Side-chain replacements in a nanobody against a DUF968 domain-containing protein

The starting design is a nanobody that rests its CDR2 and CDR3 loops, along with some framework, against helices and neighbouring loops of a DUF968 domain-containing protein. Nothing here has been assayed: every structure and every effect on binding is a model's prediction.

Target sequence: MHLTNLAKKPPVGFKTGKPKKNKKYLDKIRQMPCCVCQRFGENQQSPTTAHHPIHERFGTEKVADEKAIPLCEGHHQGLWDQSKIAIHKEPKLWQETYGADYSYS

Starting design: QVQLQESGGGLVQAGGSLRLSCAASGIDLSIFVMAWYRQTPGKQRERIAIITPGGRTHYVDSVKGRFTISRDDAKNTMYLQMNSLIPEDTAVYYCNLHIIENDELYMFWGRGTQVTVSS

Computed backbone of the complex, before any changes:
């Protein structure tokens, strides 16, 4: 009996957990201009946030911090900056207008 | 070659209405994202309205309820109906079309039409 075959292998289908946090990367993202405002020539009217892409996600898997993109609050959640198309309010309109969010990574 | 030509601008009293048109040639506008921008001297252009191929629209807060973007695909023309105009709407208005292809952005602009709203 090989030790590597029975005692050391995780079960079939076992997930290793959530992606590791990268606070330094997210802090860097938050200091950048909104990538949509920059690309489309819109005036940025709210601070930049880190947005984890939601287009093409399958199931409940979390997106690694290193894939986050800089979106102003207005392009991201749009909770208080309502001057922009917010991806979490209008994900299809956002994608149709700006392209897939993961293309900005 | 793609050309966009705005028309319908002019002088109007506050509270009045104007309808801007953007005629497209060299491209079928119905399959692209179209927008209206405006610009006052010394400021950056502001996108104020957008219409998508699927017919979805979006407006900035300062024009919601007063301006309506629309499209007539048979005439290859986009419109901006502007109602309840105020002096702050005074600007050059630009027609815009953009294309995203292989992650590259291409933008096409009209020459602009002046709208002046007097008090």

Residues are numbered sequentially along each chain, not by an antibody scheme. CDR2 gathers around target Glu96, CDR3 lies across target Arg39, Phe40, Thr97 and Tyr98, and framework Arg47 forms a salt bridge with target Glu42. Every replacement is made in the binder, on the current lead, which at first is the starting design.

The first candidate changes Val33 to Lys and His58 to Val. Val33 grazes target Glu96 and Thr97, while His58 packs against target Lys84 and Ile85 and hydrogen-bonds to the Lys84 backbone. If these replacements are made, the binder is predicted to bind far worse. No reliable pose emerges. Valine cannot supply the histidine's hydrogen bond, and lysine may be hard to accommodate, but either could be responsible.

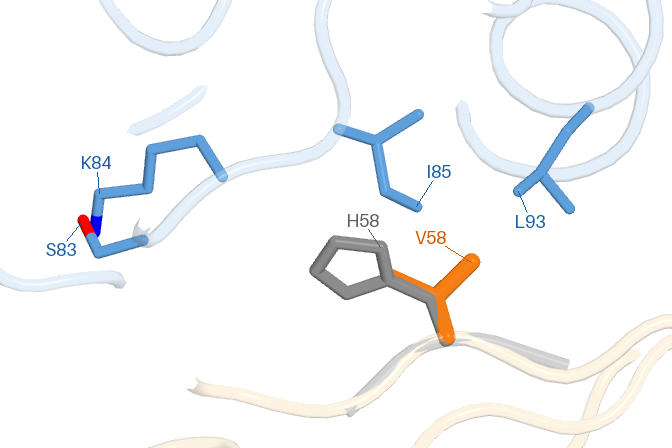
His58 to Val, overlaid on the earlier pose near target Lys84, Ile85 and Leu93, with the old side chain gray, the new one orange and target residues blue. In every panel, a dashed line is a polar contact in that particular model; the text follows the consensus of the predictions, so the two can differ.

Next come Thr52 to Lys and Ile100 to Phe. Thr52 packs against and hydrogen-bonds to target Glu96, and Ile100 rests on target Tyr98. With this pair, predicted affinity falls steeply, and the binder finds no dependable placement. Lysine complements glutamate in charge, but may be too long to replace a close threonine contact.

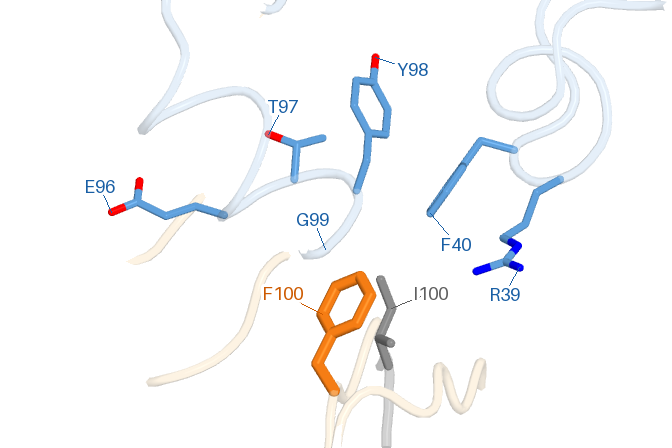
Ile100 to Phe, near target Phe40 and Tyr98.

Leu105 to Gln alters a CDR3 residue that lies against target Arg39 and Phe40. Once this variant is adopted, the binder is expected to bind much more loosely. Its pose is uncertain. A polar amide probably substitutes poorly for leucine beside an aromatic ring and the hydrocarbon stem of arginine.

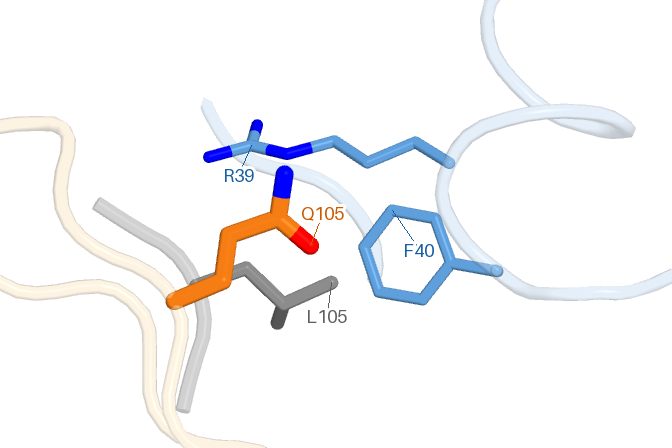
Leu105 to Gln, overlaid on the earlier pose beside target Arg39 and Phe40.

Another candidate pairs Gly54 to Phe with Leu105 to His. Gly54 hydrogen-bonds through its backbone to target Glu96, and Leu105 covers target Arg39 and Phe40. With both introduced, computed affinity drops sharply, leaving no trustworthy pose. Crowding in CDR2 and added polarity in CDR3 are both plausible causes.

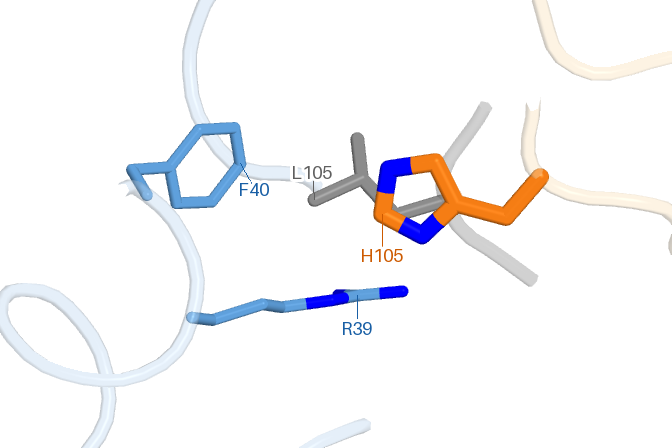
Leu105 to His, overlaid on the earlier pose beside target Arg39 and Phe40.

Gly54 to Ser and Ile100 to Leu act on the backbone contact with target Glu96 and the packing against target Tyr98, respectively. If both are made, the binder is predicted to bind better, and this candidate becomes the current lead. Ser54 keeps the backbone bond and adds a side-chain hydrogen bond to Glu96. Leu100 still meets Tyr98, although binder Tyr37 loses a hydrogen bond to the backbone of target Phe40. A small hydroxyl suits a carboxylate partner, but the leucine may share the credit.

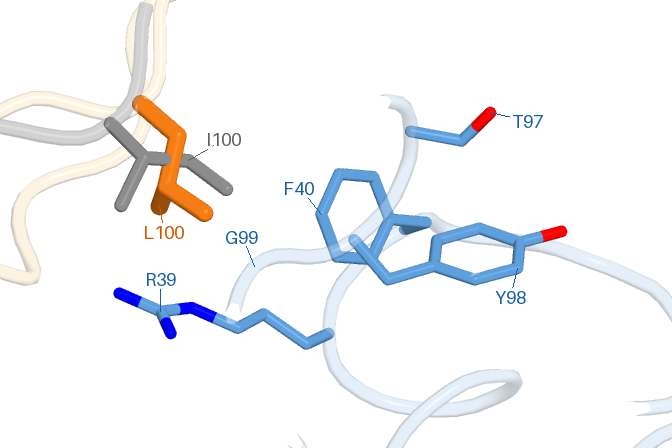
Ile100 to Leu, near target Phe40 and Tyr98.

The following candidate takes Ile50 to Gln and Leu100 to His, at residues that pack against target Thr97 and Tyr98, respectively. With these replacements, modelled affinity falls a long way, and no convincing complex forms. Both put polar groups into hydrophobic contacts, where shedding water is likely to be costly.

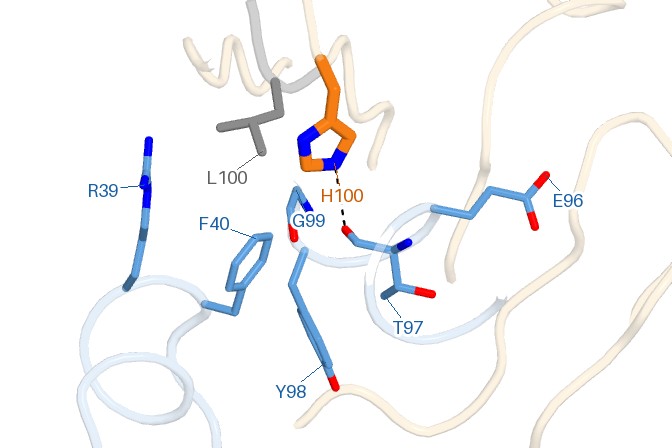
Leu100 to His, near target Phe40, Thr97 and Tyr98.

Val33 to Ala shortens a CDR1 residue that only brushes target Glu96 and Thr97. Once alanine is in place, the binder is predicted to hold the target far more loosely. The pose is unresolved. Such light contacts do not explain the loss; valine may instead support the neighbouring binder loops.

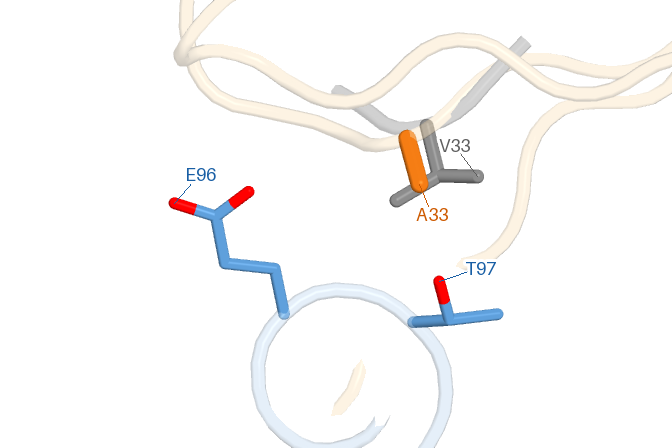
Val33 to Ala, near target Glu96 and Thr97.

Ile50 to Val comes with Thr52 to Ile. Ile50 leans on target Thr97, and Thr52 hydrogen-bonds to target Glu96. With these introduced, expected affinity drops greatly, and the binder cannot be placed with confidence. The changes look mild, yet one shortens a packing side chain and the other removes a hydroxyl, and either may matter.

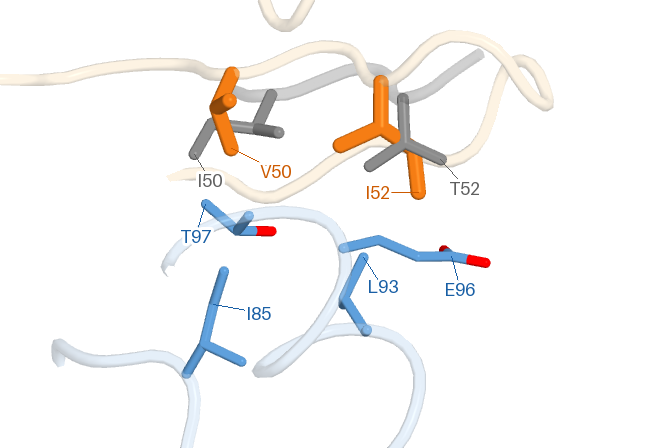
Ile50 to Val and Thr52 to Ile, near target Leu93, Glu96 and Thr97.

Glu101 to Val concerns a CDR3 residue with no lasting target contact. If it is made, the binder is predicted to bind worse, so the current lead stays. Valine makes no lasting contact either, and the interface offers no explanation.

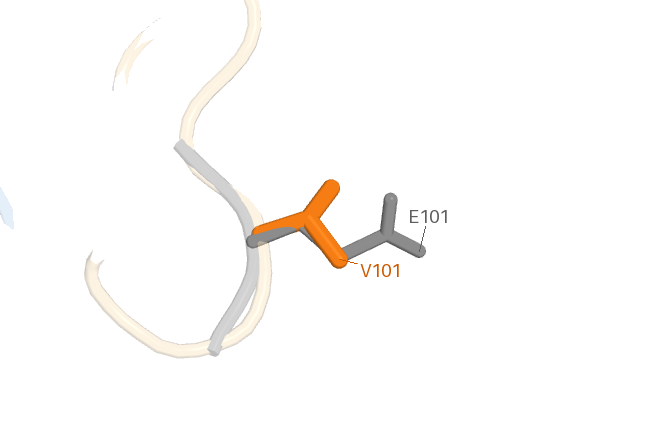
Glu101 to Val, with no target residue close enough to draw.

Pro53 to Tyr replaces a CDR2 residue that just skims target Glu96. With tyrosine, predicted affinity rises, and this becomes the current lead. Tyr53 packs against Glu96, while binder Ser54 gives up its backbone bond to that residue but keeps its side-chain bond. The ring's broader contact probably outweighs the loss.

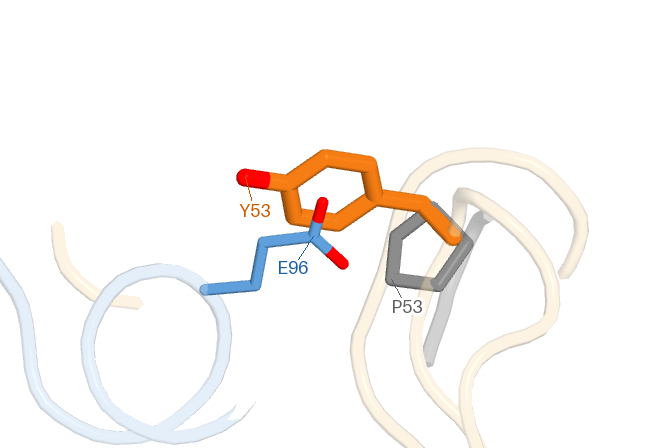
Pro53 to Tyr, beside target Glu96.

Ser54 to Thr is tried with Arg56 to Lys. Ser54 hydrogen-bonds to target Glu96. Arg56 forms a salt bridge with that glutamate and packs against target Leu93 and Lys92, despite the latter's like charge. Once this variant is adopted, the binder is expected to bind more loosely. The hydrogen bond and salt bridge survive, both new residues pack against Glu96, and binder Val33 gains packing on target Thr97, but contact with Lys92 disappears. Arginine's broad, flat tip may fit better, though the threonine could also be the cause.

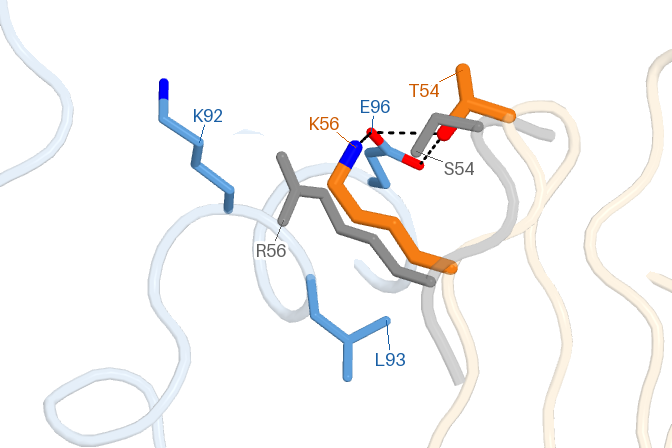
Ser54 to Thr and Arg56 to Lys, near target Lys92, Leu93 and Glu96.

Ser54 to Asn and Leu105 to Ser alter the hydrogen bond to target Glu96 and the cover over target Arg39 and Phe40. With both introduced, computed affinity falls heavily, and no credible pose remains. Serine probably leaves much of leucine's patch uncovered, while the asparagine's share is unknown.

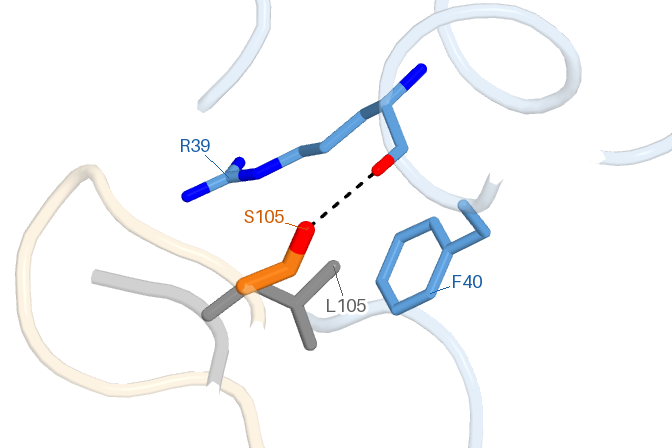
Leu105 to Ser, beside target Arg39 and Phe40.

Arg56 to Phe is combined with Met107 to Leu. Arg56 bridges to target Glu96 and lies along target Lys92 and Leu93, while Met107 touches target Phe40 only lightly in the current lead. If these are made, the binder is predicted to bind much worse. The pose is not reliable. Losing the salt bridge is a likely cause, though not an isolated one.

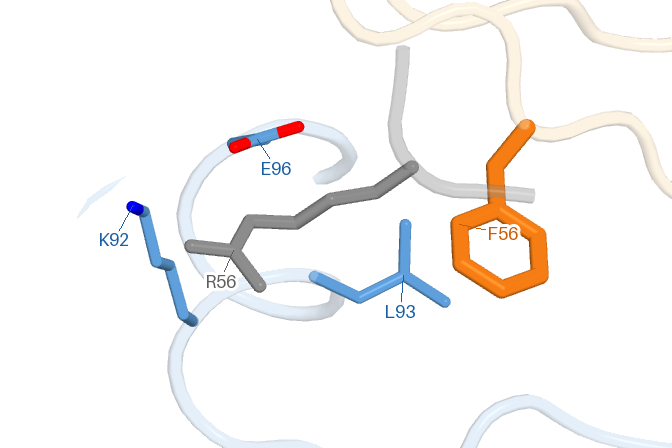
Arg56 to Phe, near target Lys92, Leu93 and Glu96.

The next candidate has Ser54 to Trp and Asp103 to Glu. Ser54 hydrogen-bonds to target Glu96, and the backbone of Asp103 to target Arg39. With this pair, modelled affinity falls sharply, and the binder has no settled position. Tryptophan removes the hydroxyl and may crowd CDR2; the longer acid's effect cannot be separated from that.

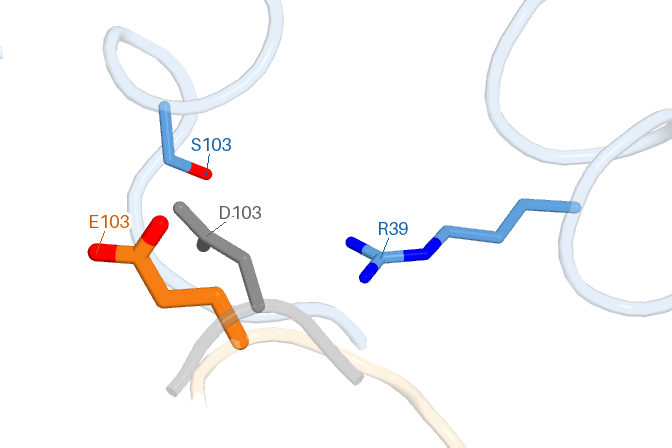
Asp103 to Glu, overlaid on the earlier pose near target Arg39 and Ser103.

Leu29 to Ile accompanies Asp103 to Asn. Leu29, in CDR1, has no persistent target contact, and Asp103 meets target Arg39 through its backbone. Once this variant is adopted, the binder is predicted to bind more tightly, making it the current lead. Asn103 retains the backbone bond and adds a side-chain hydrogen bond to Arg39, whereas Ile29 stays clear of the target. An amide can both donate and accept hydrogen bonds, which may help here, but an indirect contribution from Ile29 remains possible.

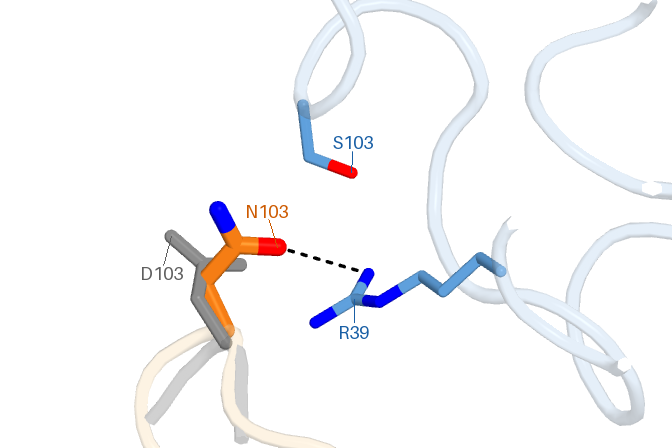
Asp103 to Asn, near target Arg39 and Ser103.

Ile50 to Gly and Leu105 to Val trim the residues that pack against target Thr97 and against target Arg39 and Phe40, respectively. With these introduced, expected affinity drops steeply, and no firm pose is found. Both probably leave gaps in the interface.

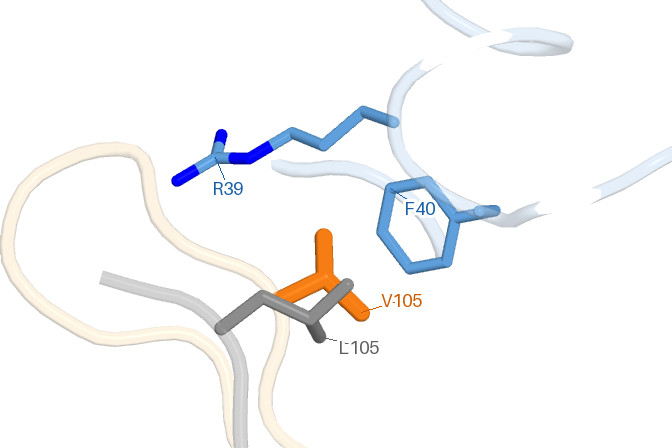
Leu105 to Val, overlaid on the earlier pose beside target Arg39 and Phe40.

His58 to Arg is paired with Leu105 to Gln. His58 now packs against target Ile85 and Leu93, and Leu105 against target Arg39 and Phe40. If both are made, the binder is predicted to bind far worse. Yet Arg58 keeps the packing, hydrogen-bonds to the backbones of target Gln82 and Lys84, and forms a salt bridge with target Glu90. Gln105 also keeps its packing and bonds to the Arg39 backbone, while binder Asn103 loses its side-chain bond to Arg39. Since glutamine alone was damaging earlier, it is the likelier cause, and the extra polar contacts do not compensate.

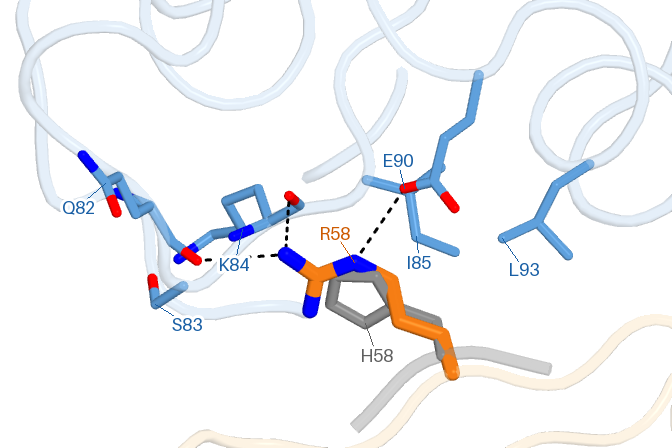
His58 to Arg, near target Gln82, Lys84, Ile85, Glu90 and Leu93.

Leu100 to Trp enlarges a residue that now sits against target Phe40 and Tyr98. With tryptophan, computed affinity falls greatly. The ring also reaches target Arg39 and Tyr104, but binder Asn103 loses its hydrogen bonding to Arg39, and binder His98 stops packing against target Thr97. The added bulk seems to displace its CDR3 neighbours.

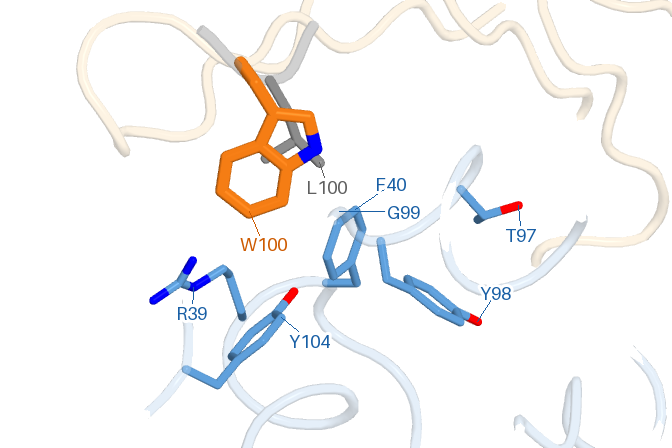
Leu100 to Trp, among target Arg39, Phe40, Tyr98 and Tyr104.

Leu105 to Phe puts an aromatic ring where leucine meets target Arg39 and Phe40. Once this variant is adopted, the binder is expected to bind more loosely. Phe105 touches Phe40 but not Arg39. Binder Ile50 and His98 lose their packing on target Thr97, and His98 also leaves Phe40. Hydrophobicity alone appears insufficient without leucine's shape.

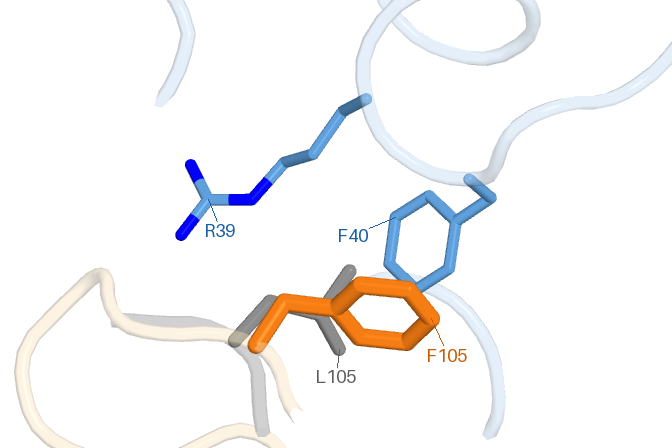
Leu105 to Phe, beside target Arg39 and Phe40.

The best design carries Leu29 to Ile, Pro53 to Tyr, Gly54 to Ser, Ile100 to Leu and Asp103 to Asn. It is predicted to bind far better than the starting design, with moderate confidence in the modelled interface.

Final design: QVQLQESGGGLVQAGGSLRLSCAASGIDISIFVMAWYRQTPGKQRERIAIITYSGRTHYVDSVKGRFTISRDDAKNTMYLQMNSLIPEDTAVYYCNLHILENNELYMFWGRGTQVTVSS

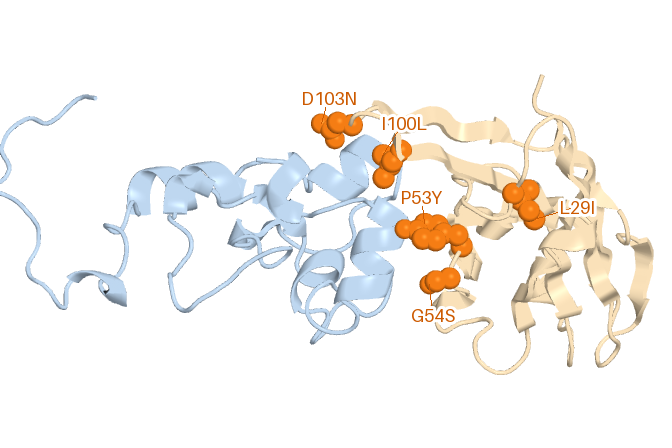
The final complex, with the target pale blue, the binder pale orange and side chains that differ from the start as orange spheres.

The predictions favor a binder that surrounds target Glu96 with small hydroxyl side chains at positions 52 and 54, a tyrosine ring at 53 and an arginine at 56. Around target Arg39, Phe40, Thr97 and Tyr98, they favor medium-sized aliphatic residues, namely Ile50, Leu100 and Leu105, with His98 alongside and Asn103 hydrogen-bonding to Arg39. Binder Arg47, His58 and Met107 complete the interface, and Val33 and Glu101 are best kept despite little or no contact. The predictions argue against polar, shortened or aromatic substitutes for the aliphatic residues, and against large rings at 54, although many of these were tried only in pairs. New contacts that cost neighbouring residues their own are usually a poor trade in these models.